A tryptophan stands at one end of the binding site on this target, a type I restriction enzyme endonuclease domain-containing protein from Dialister (the sequence may be one domain of it). An acidic loop lies beside it, preceded by a helix bearing carboxylates and a tyrosine. All structures and binding outcomes here came from computation, and none was measured.

Target sequence: MVANPNDIRQEYEELQRLAEAMTKEEKRFSREGFENEDELAVYDILVYKKGLTPGDIKKIKQCAKDITAVIRKKLLEMDHWKEKEQTREDMKYAIRNTLAPDVPESYDWDDVQHLTQRLYEHAYRHY

Starting binder: SLEERLAEVLRQKASFEAQLEGVQALESESRKDLHRIYSLQVQIQEKAFFARRLRKAIARQRAAAQQ

Predicted structure:
């Protein structure tokens, strides 16, 4: 009865996968319907006005997913994006272009510009 | 003569300094164009934002008139 190193590694990997699944189910991003912490972080930035309807919240949640996706797409397209003004501005443009069509009616252009800057700063800090 | 060699080195130095100034001026102009591009991009996005809002308002007005 000799423990096979592959059996031990396989057992450890299975326990790791189980622990990760349990942690994901307990996390706030999962309870809010997001796939990861990045989407939740974007959502928290976007929800900064009071009086949003359930329909507004639904739109903002989808917008948070879309913004996270466009940021990640730009990260794949742009090497060392923080080092050049042009790629930093391209990131801002992509965020604003994704955000502006989908904000609730109570958000004006000043809100869009403010949120774009905050989302850009979020991307700068986290990626 | 060492004096002649020094004078030539100084002429070359002045020539390179003038070239550097010219390249720096071209780079400065290129940066101004990029900043104009960024400013225009924001203005285009702003007009697109308002156009979308106006299109929605027109559609609501037309739907109400058809009631």
């Amino acid at each position: 009865m000799v423990a096979n190193p592959n059996d031990i590694r396989q057992e450890y990997e299975e326990l790791q996968r189980l622990a990760e699944a349990m942690t994901k189910e307990e996390k706030r991003f999962s309870r809010e319907g997001f796939e990861n912490e990045d989407e939740l972080a974007v959502y928290d930035i976007l929800v900064y006005k009071k009086g949003l309807t359930p329909g507004d919240i639904k739109k903002i949640k989808q917008c948070a997913k879309d913004i996270t996706a466009v940021i990640r797409k730009k990260l794949l397209e742009m090497d060392h994006w923080k080092e050049k003004e042009q790629t930093r501005e391209d990131m801002k443009y992509a965020i604003r272009n994704t955000l502006a069509p989908d904000v609730p009616e109570s958000y004006d252009w000043d809100d869009v510009q403010h949120l774009t800057q905050r989302l850009y700063e979020h991307a700068y800090r986290h990626y | 003569s060492l004096e002649e060699r020094l004078a030539e080195v100084l002429r070359q130095k002045a020539s390179f300094e003038a070239q550097l100034e010219g390249v720096q001026a071209l780079e400065s102009e290129s940066r101004k164009d990029l900043h104009r591009i960024y400013s225009l991009q924001v203005q285009i996005q702003e007009k697109a934002f308002f156009a979308r809002r106006l299109r929605k308002a027109i559609a609501r007005q037309r739907a109400a008139a058809q009631q």

The 67-residue minibinder met the target through its second helix. Each variant was compared with the parent sequence, the best design up to that point. Substitutions always refer to the binder.

## Variant 1

E46D, F50Y and R53N altered two residues packed against target W109 and an arginine hydrogen-bonded to the backbone of target P104, E105 and Y107. Predicted affinity fell sharply. No reliable pose emerged. Asparagine may have been too short to reach the loop, although the other substitutions could also have contributed.

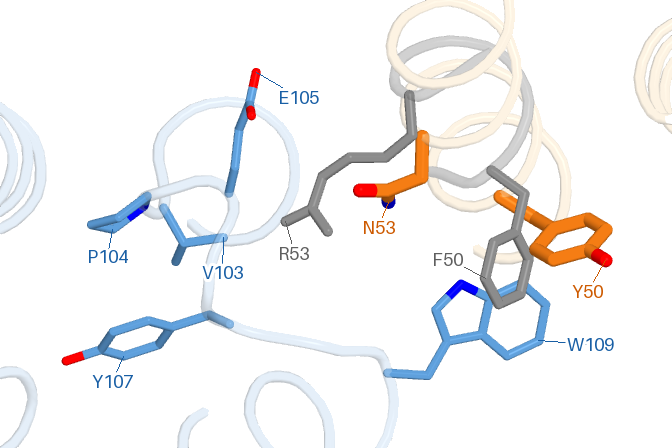
R53N and F50Y near target P104, E105, Y107 and W109, with old side chains gray, new ones orange and target residues blue. Throughout, dashed lines are the polar contacts of just the one model drawn; the text goes by what most predictions agree on, which may be fewer bonds.

## Variant 2

Y38F, F49M and R52M were combined. Y38 had rested on target E85 and E89, F49 among target A100, D108, W109 and V112, and R52 on target P101. The variant ranked far worse and could not be placed with confidence. A flexible methionine may have filled the space beside the tryptophan less well than a rigid ring.

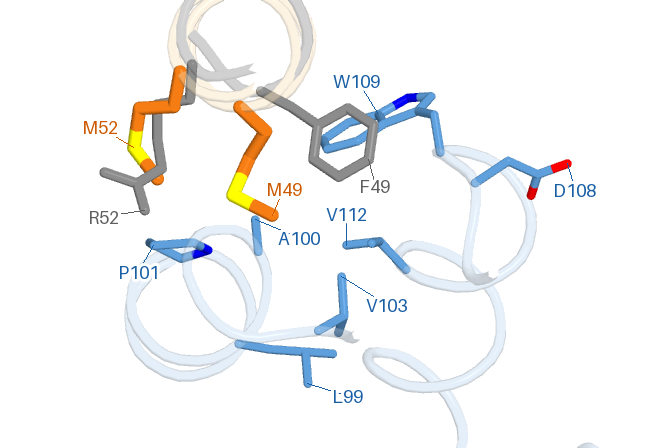
F49M and R52M laid onto the earlier pose, near target A100, P101, W109 and V112.

## Variant 3

Y38R and R52M replaced the residues lying on target E85, E89 and P101, while R60Y replaced a salt-bridge partner of target E105. This design was inferior by the score. Its binding mode was uncertain, leaving no evidence that R38 paired with the glutamates. Lost ring packing or the lost salt bridge could have been responsible.

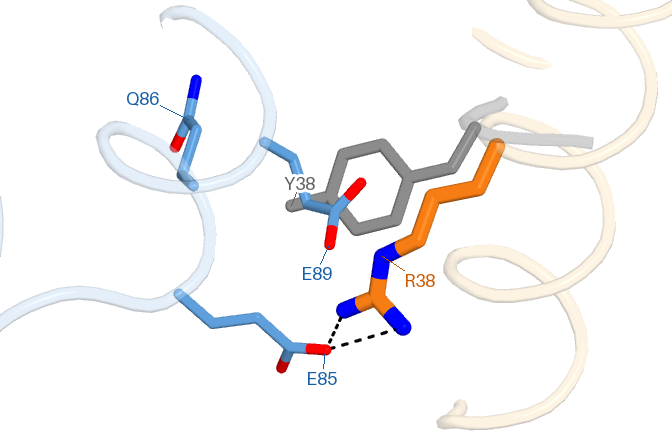
Y38R beside target E85, Q86 and E89.

## Variant 4

H35Q, Q41R and E46K changed a hydrogen-bond partner of target E85 and residues packed on target Y93 and W109, respectively. Predicted affinity rose, and the variant became the parent sequence. All these contacts survived, and R41 added a salt bridge to target D90. That pairing and a more positive charge facing an acidic surface plausibly helped, though no substitution was tested alone.

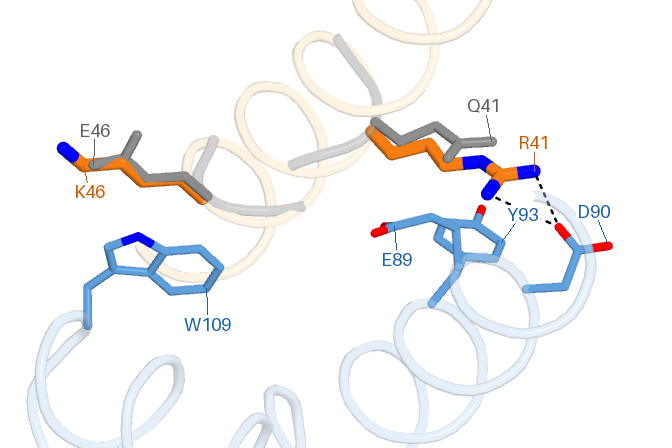
Q41R and E46K with target E89, D90, Y93 and W109.

## Variant 5

K46W replaced the lysine on target W109, and K56T removed a charge close to the like-charged target K59. The pair was predicted to destabilize the complex greatly. No dependable pose was found. Any relief of repulsion may have been outweighed by crowding a bulky indole against the target's own.

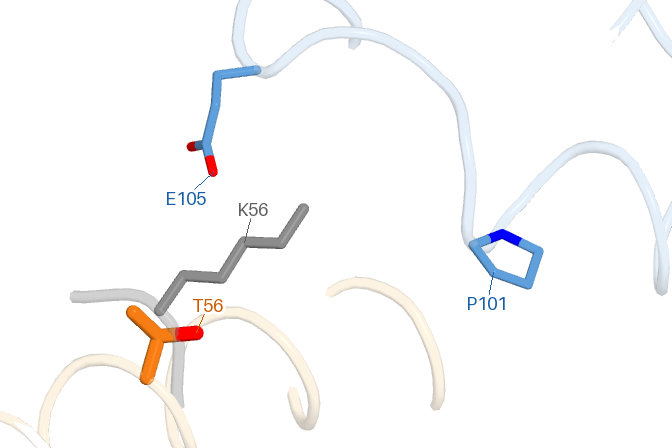
K56T laid onto the earlier pose, near target P101 and E105.

## Variant 6

Q35H and R41Q restored the starting residues opposite target E85 and D90, while R53K changed the arginine bound to the target loop. The design was expected to be a weaker binder. H35 kept the hydrogen bond, but Q41 lost the salt bridge, and K53 bonded to the backbone of target E105 and Y107 without P104. Lysine probably could not match the spread of donors on a guanidinium group.

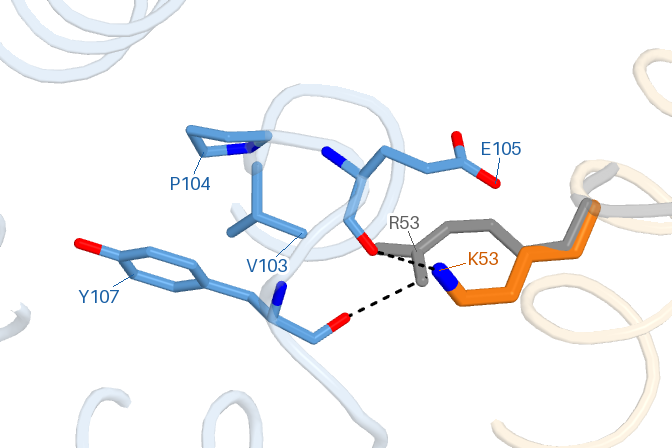
R53K beside target V103, P104, E105 and Y107.

## Variant 7

F16Y, K32P and L34I involved peripheral positions: F16, in the first helix, and K32 had no persistent target contact, and L34 only grazed target Q86. The variant ranked far better and became the parent sequence. Y16 and P32 remained free of steady contacts, and I34 brushed target E85. The contacts did not explain the gain; proline might have stiffened the start of the binding helix.

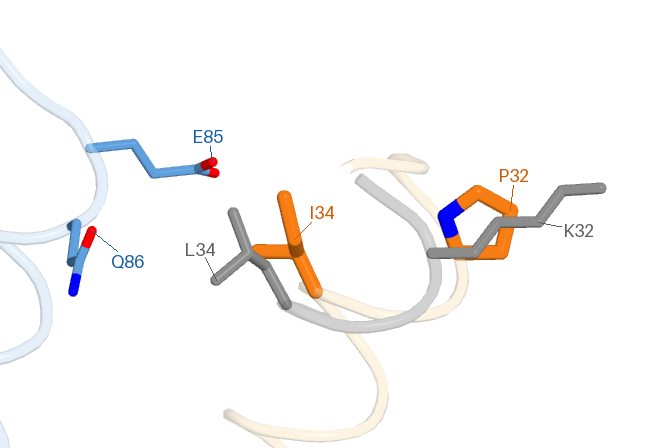
L34I and K32P near target E85 and Q86.

## Variant 8

Y38G, Q45W and K46V spanned the middle of the interface. Y38 had covered target E85 and E89, and K46 had touched target W109. Q45 had packed on target Y93 and R96, hydrogen-bonding to R96 and the Y93 backbone. Predicted affinity dropped steeply, and the pose was unresolved. Tryptophan probably could not reproduce the glutamine's bonds, while glycine and valine may have weakened the helix.

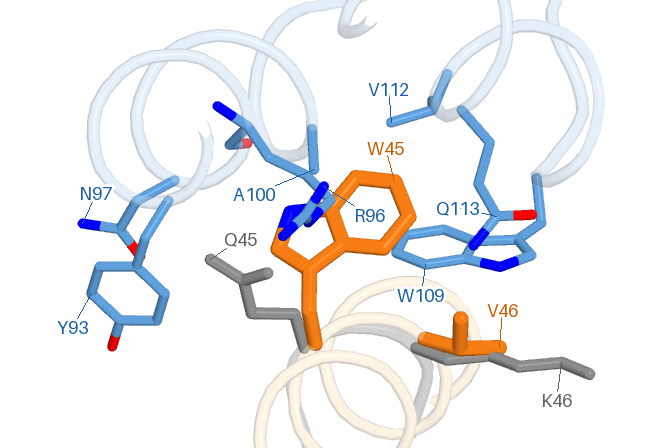
Q45W and K46V laid onto the earlier pose, near target Y93, R96, W109 and V112.

## Variant 9

R31N, R52Q and R53K replaced arginines that had formed a salt bridge with target E85, packed on target P101 and bound the loop backbone, respectively. The result was markedly inferior by the score. N31 disengaged, K53 missed target P104, and R60 lost its salt bridge to target E105. Q52 gained a hydrogen bond to the P101 backbone, and K53 and K56 paired with E105, but these additions apparently did not compensate.

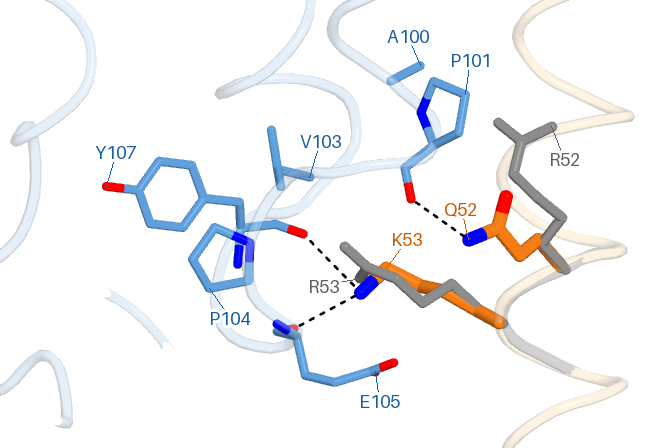
R53K and R52Q with target P101, P104, E105 and Y107.

## Variant 10

R41Q, R53I and K56E changed the partner of target D90, the arginine on the loop backbone and a lysine just touching target E105. A much weaker binder was expected, and no trustworthy pose was obtained. Isoleucine has no side-chain donors for the loop, and E56 may have been repelled by target E105.

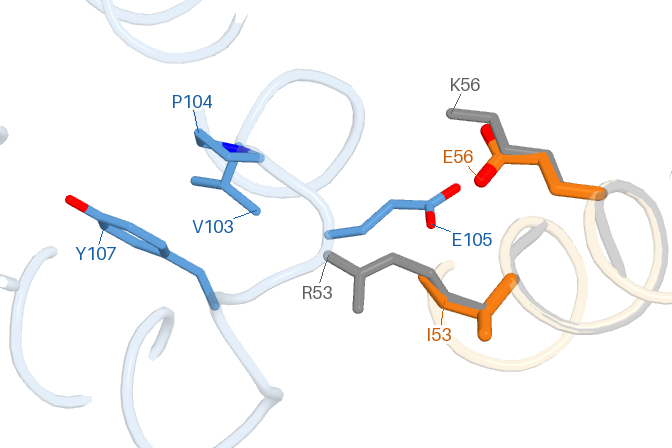
R53I and K56E laid onto the earlier pose, near target P104, E105 and Y107.

## Variant 11

F49H and R52K altered the ring beside target W109 and V112 and the arginine over target P101. The variant ranked much worse. Its placement was uncertain, but the smaller, more polar histidine may have suited this largely nonpolar patch poorly.

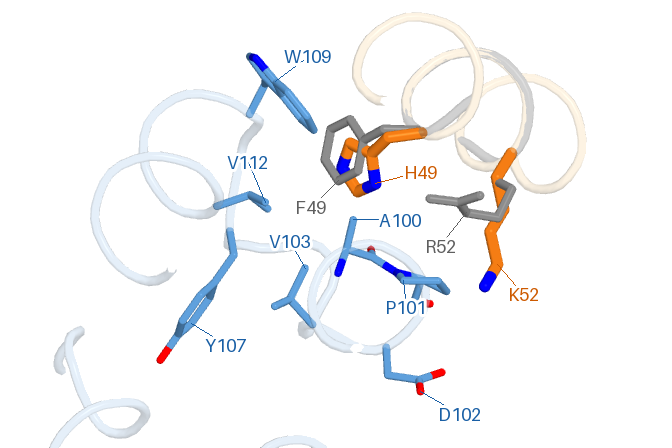
F49H and R52K laid onto the earlier pose, near target A100, P101, W109 and V112.

## Variant 12

Y38A, F49Y and R53M changed the residues on target E85 and E89, the W109 patch and the loop backbone. They were predicted to destabilize the complex severely. A38 reached only target E89, and M53 merely grazed target E105. Y49 hydrogen-bonded to the target Y107 backbone but left A100 and V112, suggesting that its hydroxyl displaced the ring. Q45 also lost its bond to target Y93. New contacts from I34 to target E85 and from K56 to target E105 seemed insufficient.

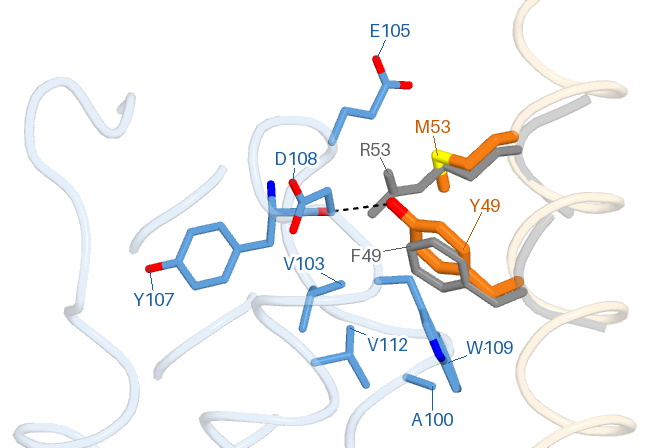
F49Y and R53M with target A100, E105, Y107, W109 and V112.

## Variant 13

V42E altered a residue in marginal contact with target R96, W109 and Q113. Q45M replaced the glutamine bonded to target Y93 and R96, and F49L the ring beside W109. Predicted affinity fell far below that of the parent sequence, with no convincing pose. Methionine's lack of an amide and leucine's smaller surface were both plausible causes.

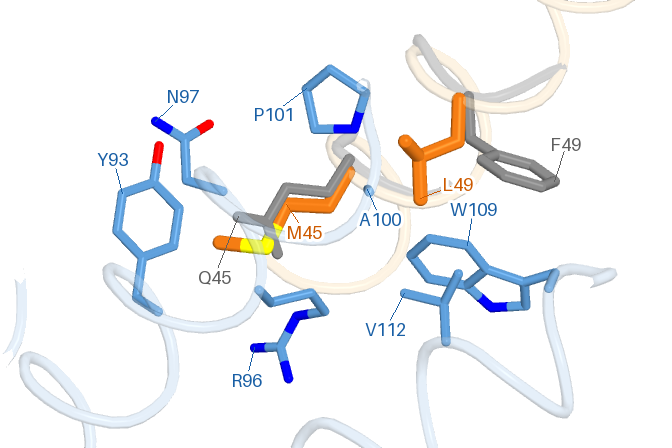
F49L and Q45M laid onto the earlier pose, near target Y93, R96, A100 and W109.

## Variant 14

Y16F restored the starting residue at a position without steady target contact, and F50I replaced a ring packed on target W109. The variant was superior by the score and became the parent sequence. Neither new residue touched the target persistently, so the contacts left the gain unexplained. The ring at position 50 was evidently dispensable in this background.

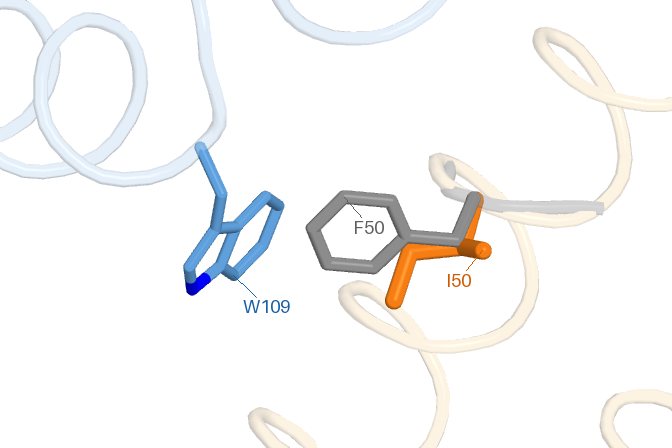
F50I near target W109.

## Variant 15

Y38Q and R52D replaced the tyrosine on target E85 and E89 and the arginine on target P101. The design was expected to bind far more weakly. Q38 retained only E89, and D52 lost steady contact. I34 packed on target E85, but R31 no longer formed its salt bridge there. Reduced packing and a negative charge near the acidic loop probably both mattered.

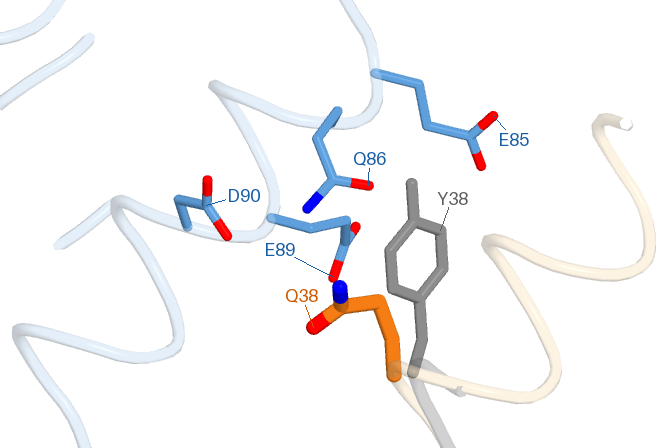
Y38Q beside target E85, Q86, E89 and D90.

## Variant 16

R5Q and I34L changed residues then lacking steady target contact, and Q35H changed a hydrogen-bond partner of target E85. The variant ranked worse. Q5 made no lasting contact, while L34 and H35 only brushed E85. The missing hydrogen bond may have contributed, although histidine had formed it in earlier backgrounds.

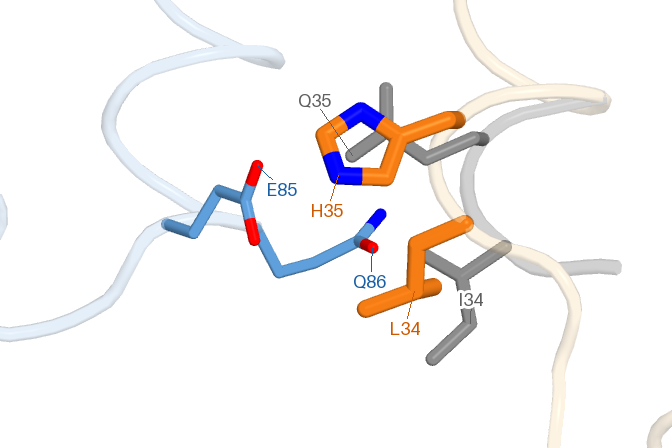
Q35H and I34L near target E85 and Q86.

## Variant 17

Y38R, R41Y and K46G replaced the residues on target E85 and E89, on D90 and Y93, and on W109, respectively. The computed complex was strongly destabilized and had no well-defined pose. Tyrosine could not form a salt bridge with target D90, and glycine offered no side chain for packing, either of which may have hurt.

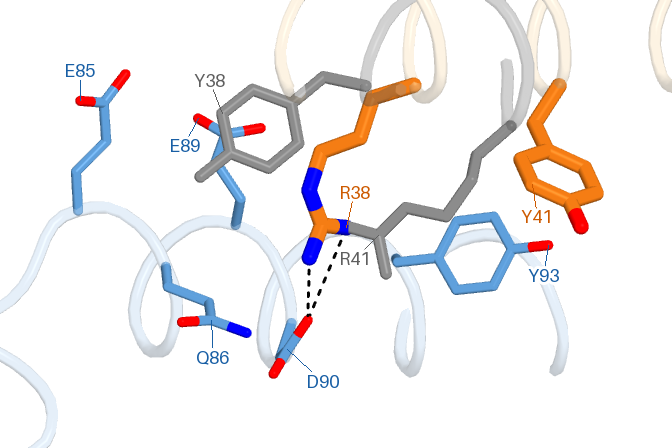
Y38R and R41Y with target E85, E89, D90 and Y93.

## Variant 18

Q35K and R52Y altered the hydrogen-bond partner of target E85 and the residue on target P101. Predicted affinity declined substantially. Y52 still packed on the proline, but K35 made no steady contact and R31 lost its salt bridge to E85. Neighboring positive charges may have competed there, though the loss of R52 could also have counted.

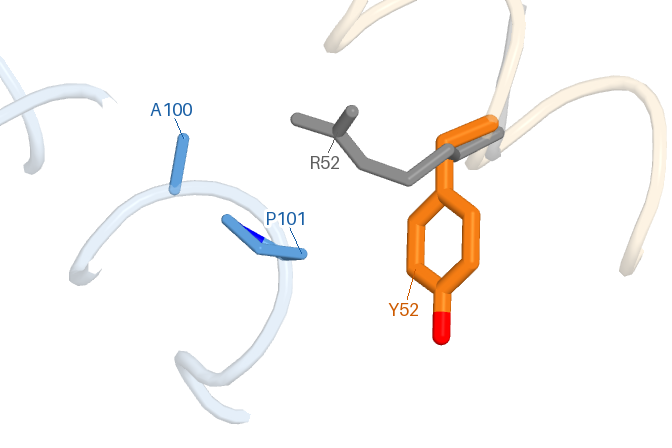
R52Y beside target A100 and P101.

## The final design

Variant 14 was the best overall, ranking far better than the start, with a confidently predicted interface. It carried K32P, L34I, H35Q, Q41R, E46K and F50I.

Final binder: SLEERLAEVLRQKASFEAQLEGVQALESESRPDIQRIYSLRVQIQKKAFIARRLRKAIARQRAAAQQ

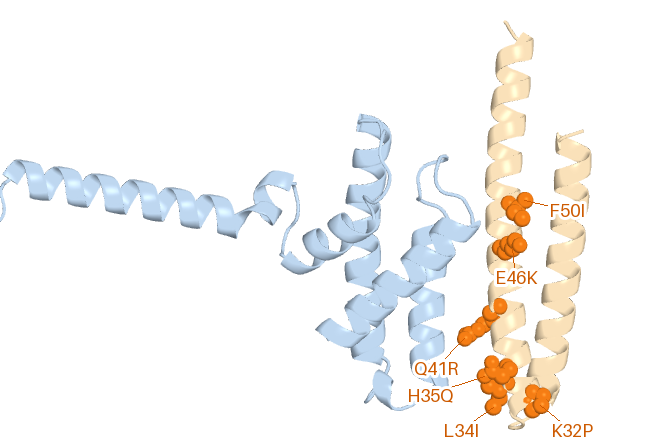
The final complex, with the target pale blue, the binder pale orange and side chains that differ from the start as orange spheres.

## What the predictions favored

The predictions favored a helix carrying a phenylalanine at position 49 against target A100, W109 and V112, and an arginine at 53 donating hydrogen bonds to the loop backbone. They also favored a glutamine amide at 45 for target Y93 and R96, a tyrosine at 38 over target E85 and E89, and an arginine at 52 on target P101. Every variant altering one of these ranked worse, although always with other substitutions present.

Around this core, the preferred side chains complemented the target's acids: R31 and Q35 at target E85, R41 at D90 and R60 at E105, with the long K46 lying on W109. P32, I34 and I50 accompanied gains without clear contact roles. The predictions argued against shortening the core side chains, adding polarity at 49, placing acids near the loop or putting glycine in the binding helix, and added hydrogen bonds or salt bridges did not rescue variants that had lost established contacts.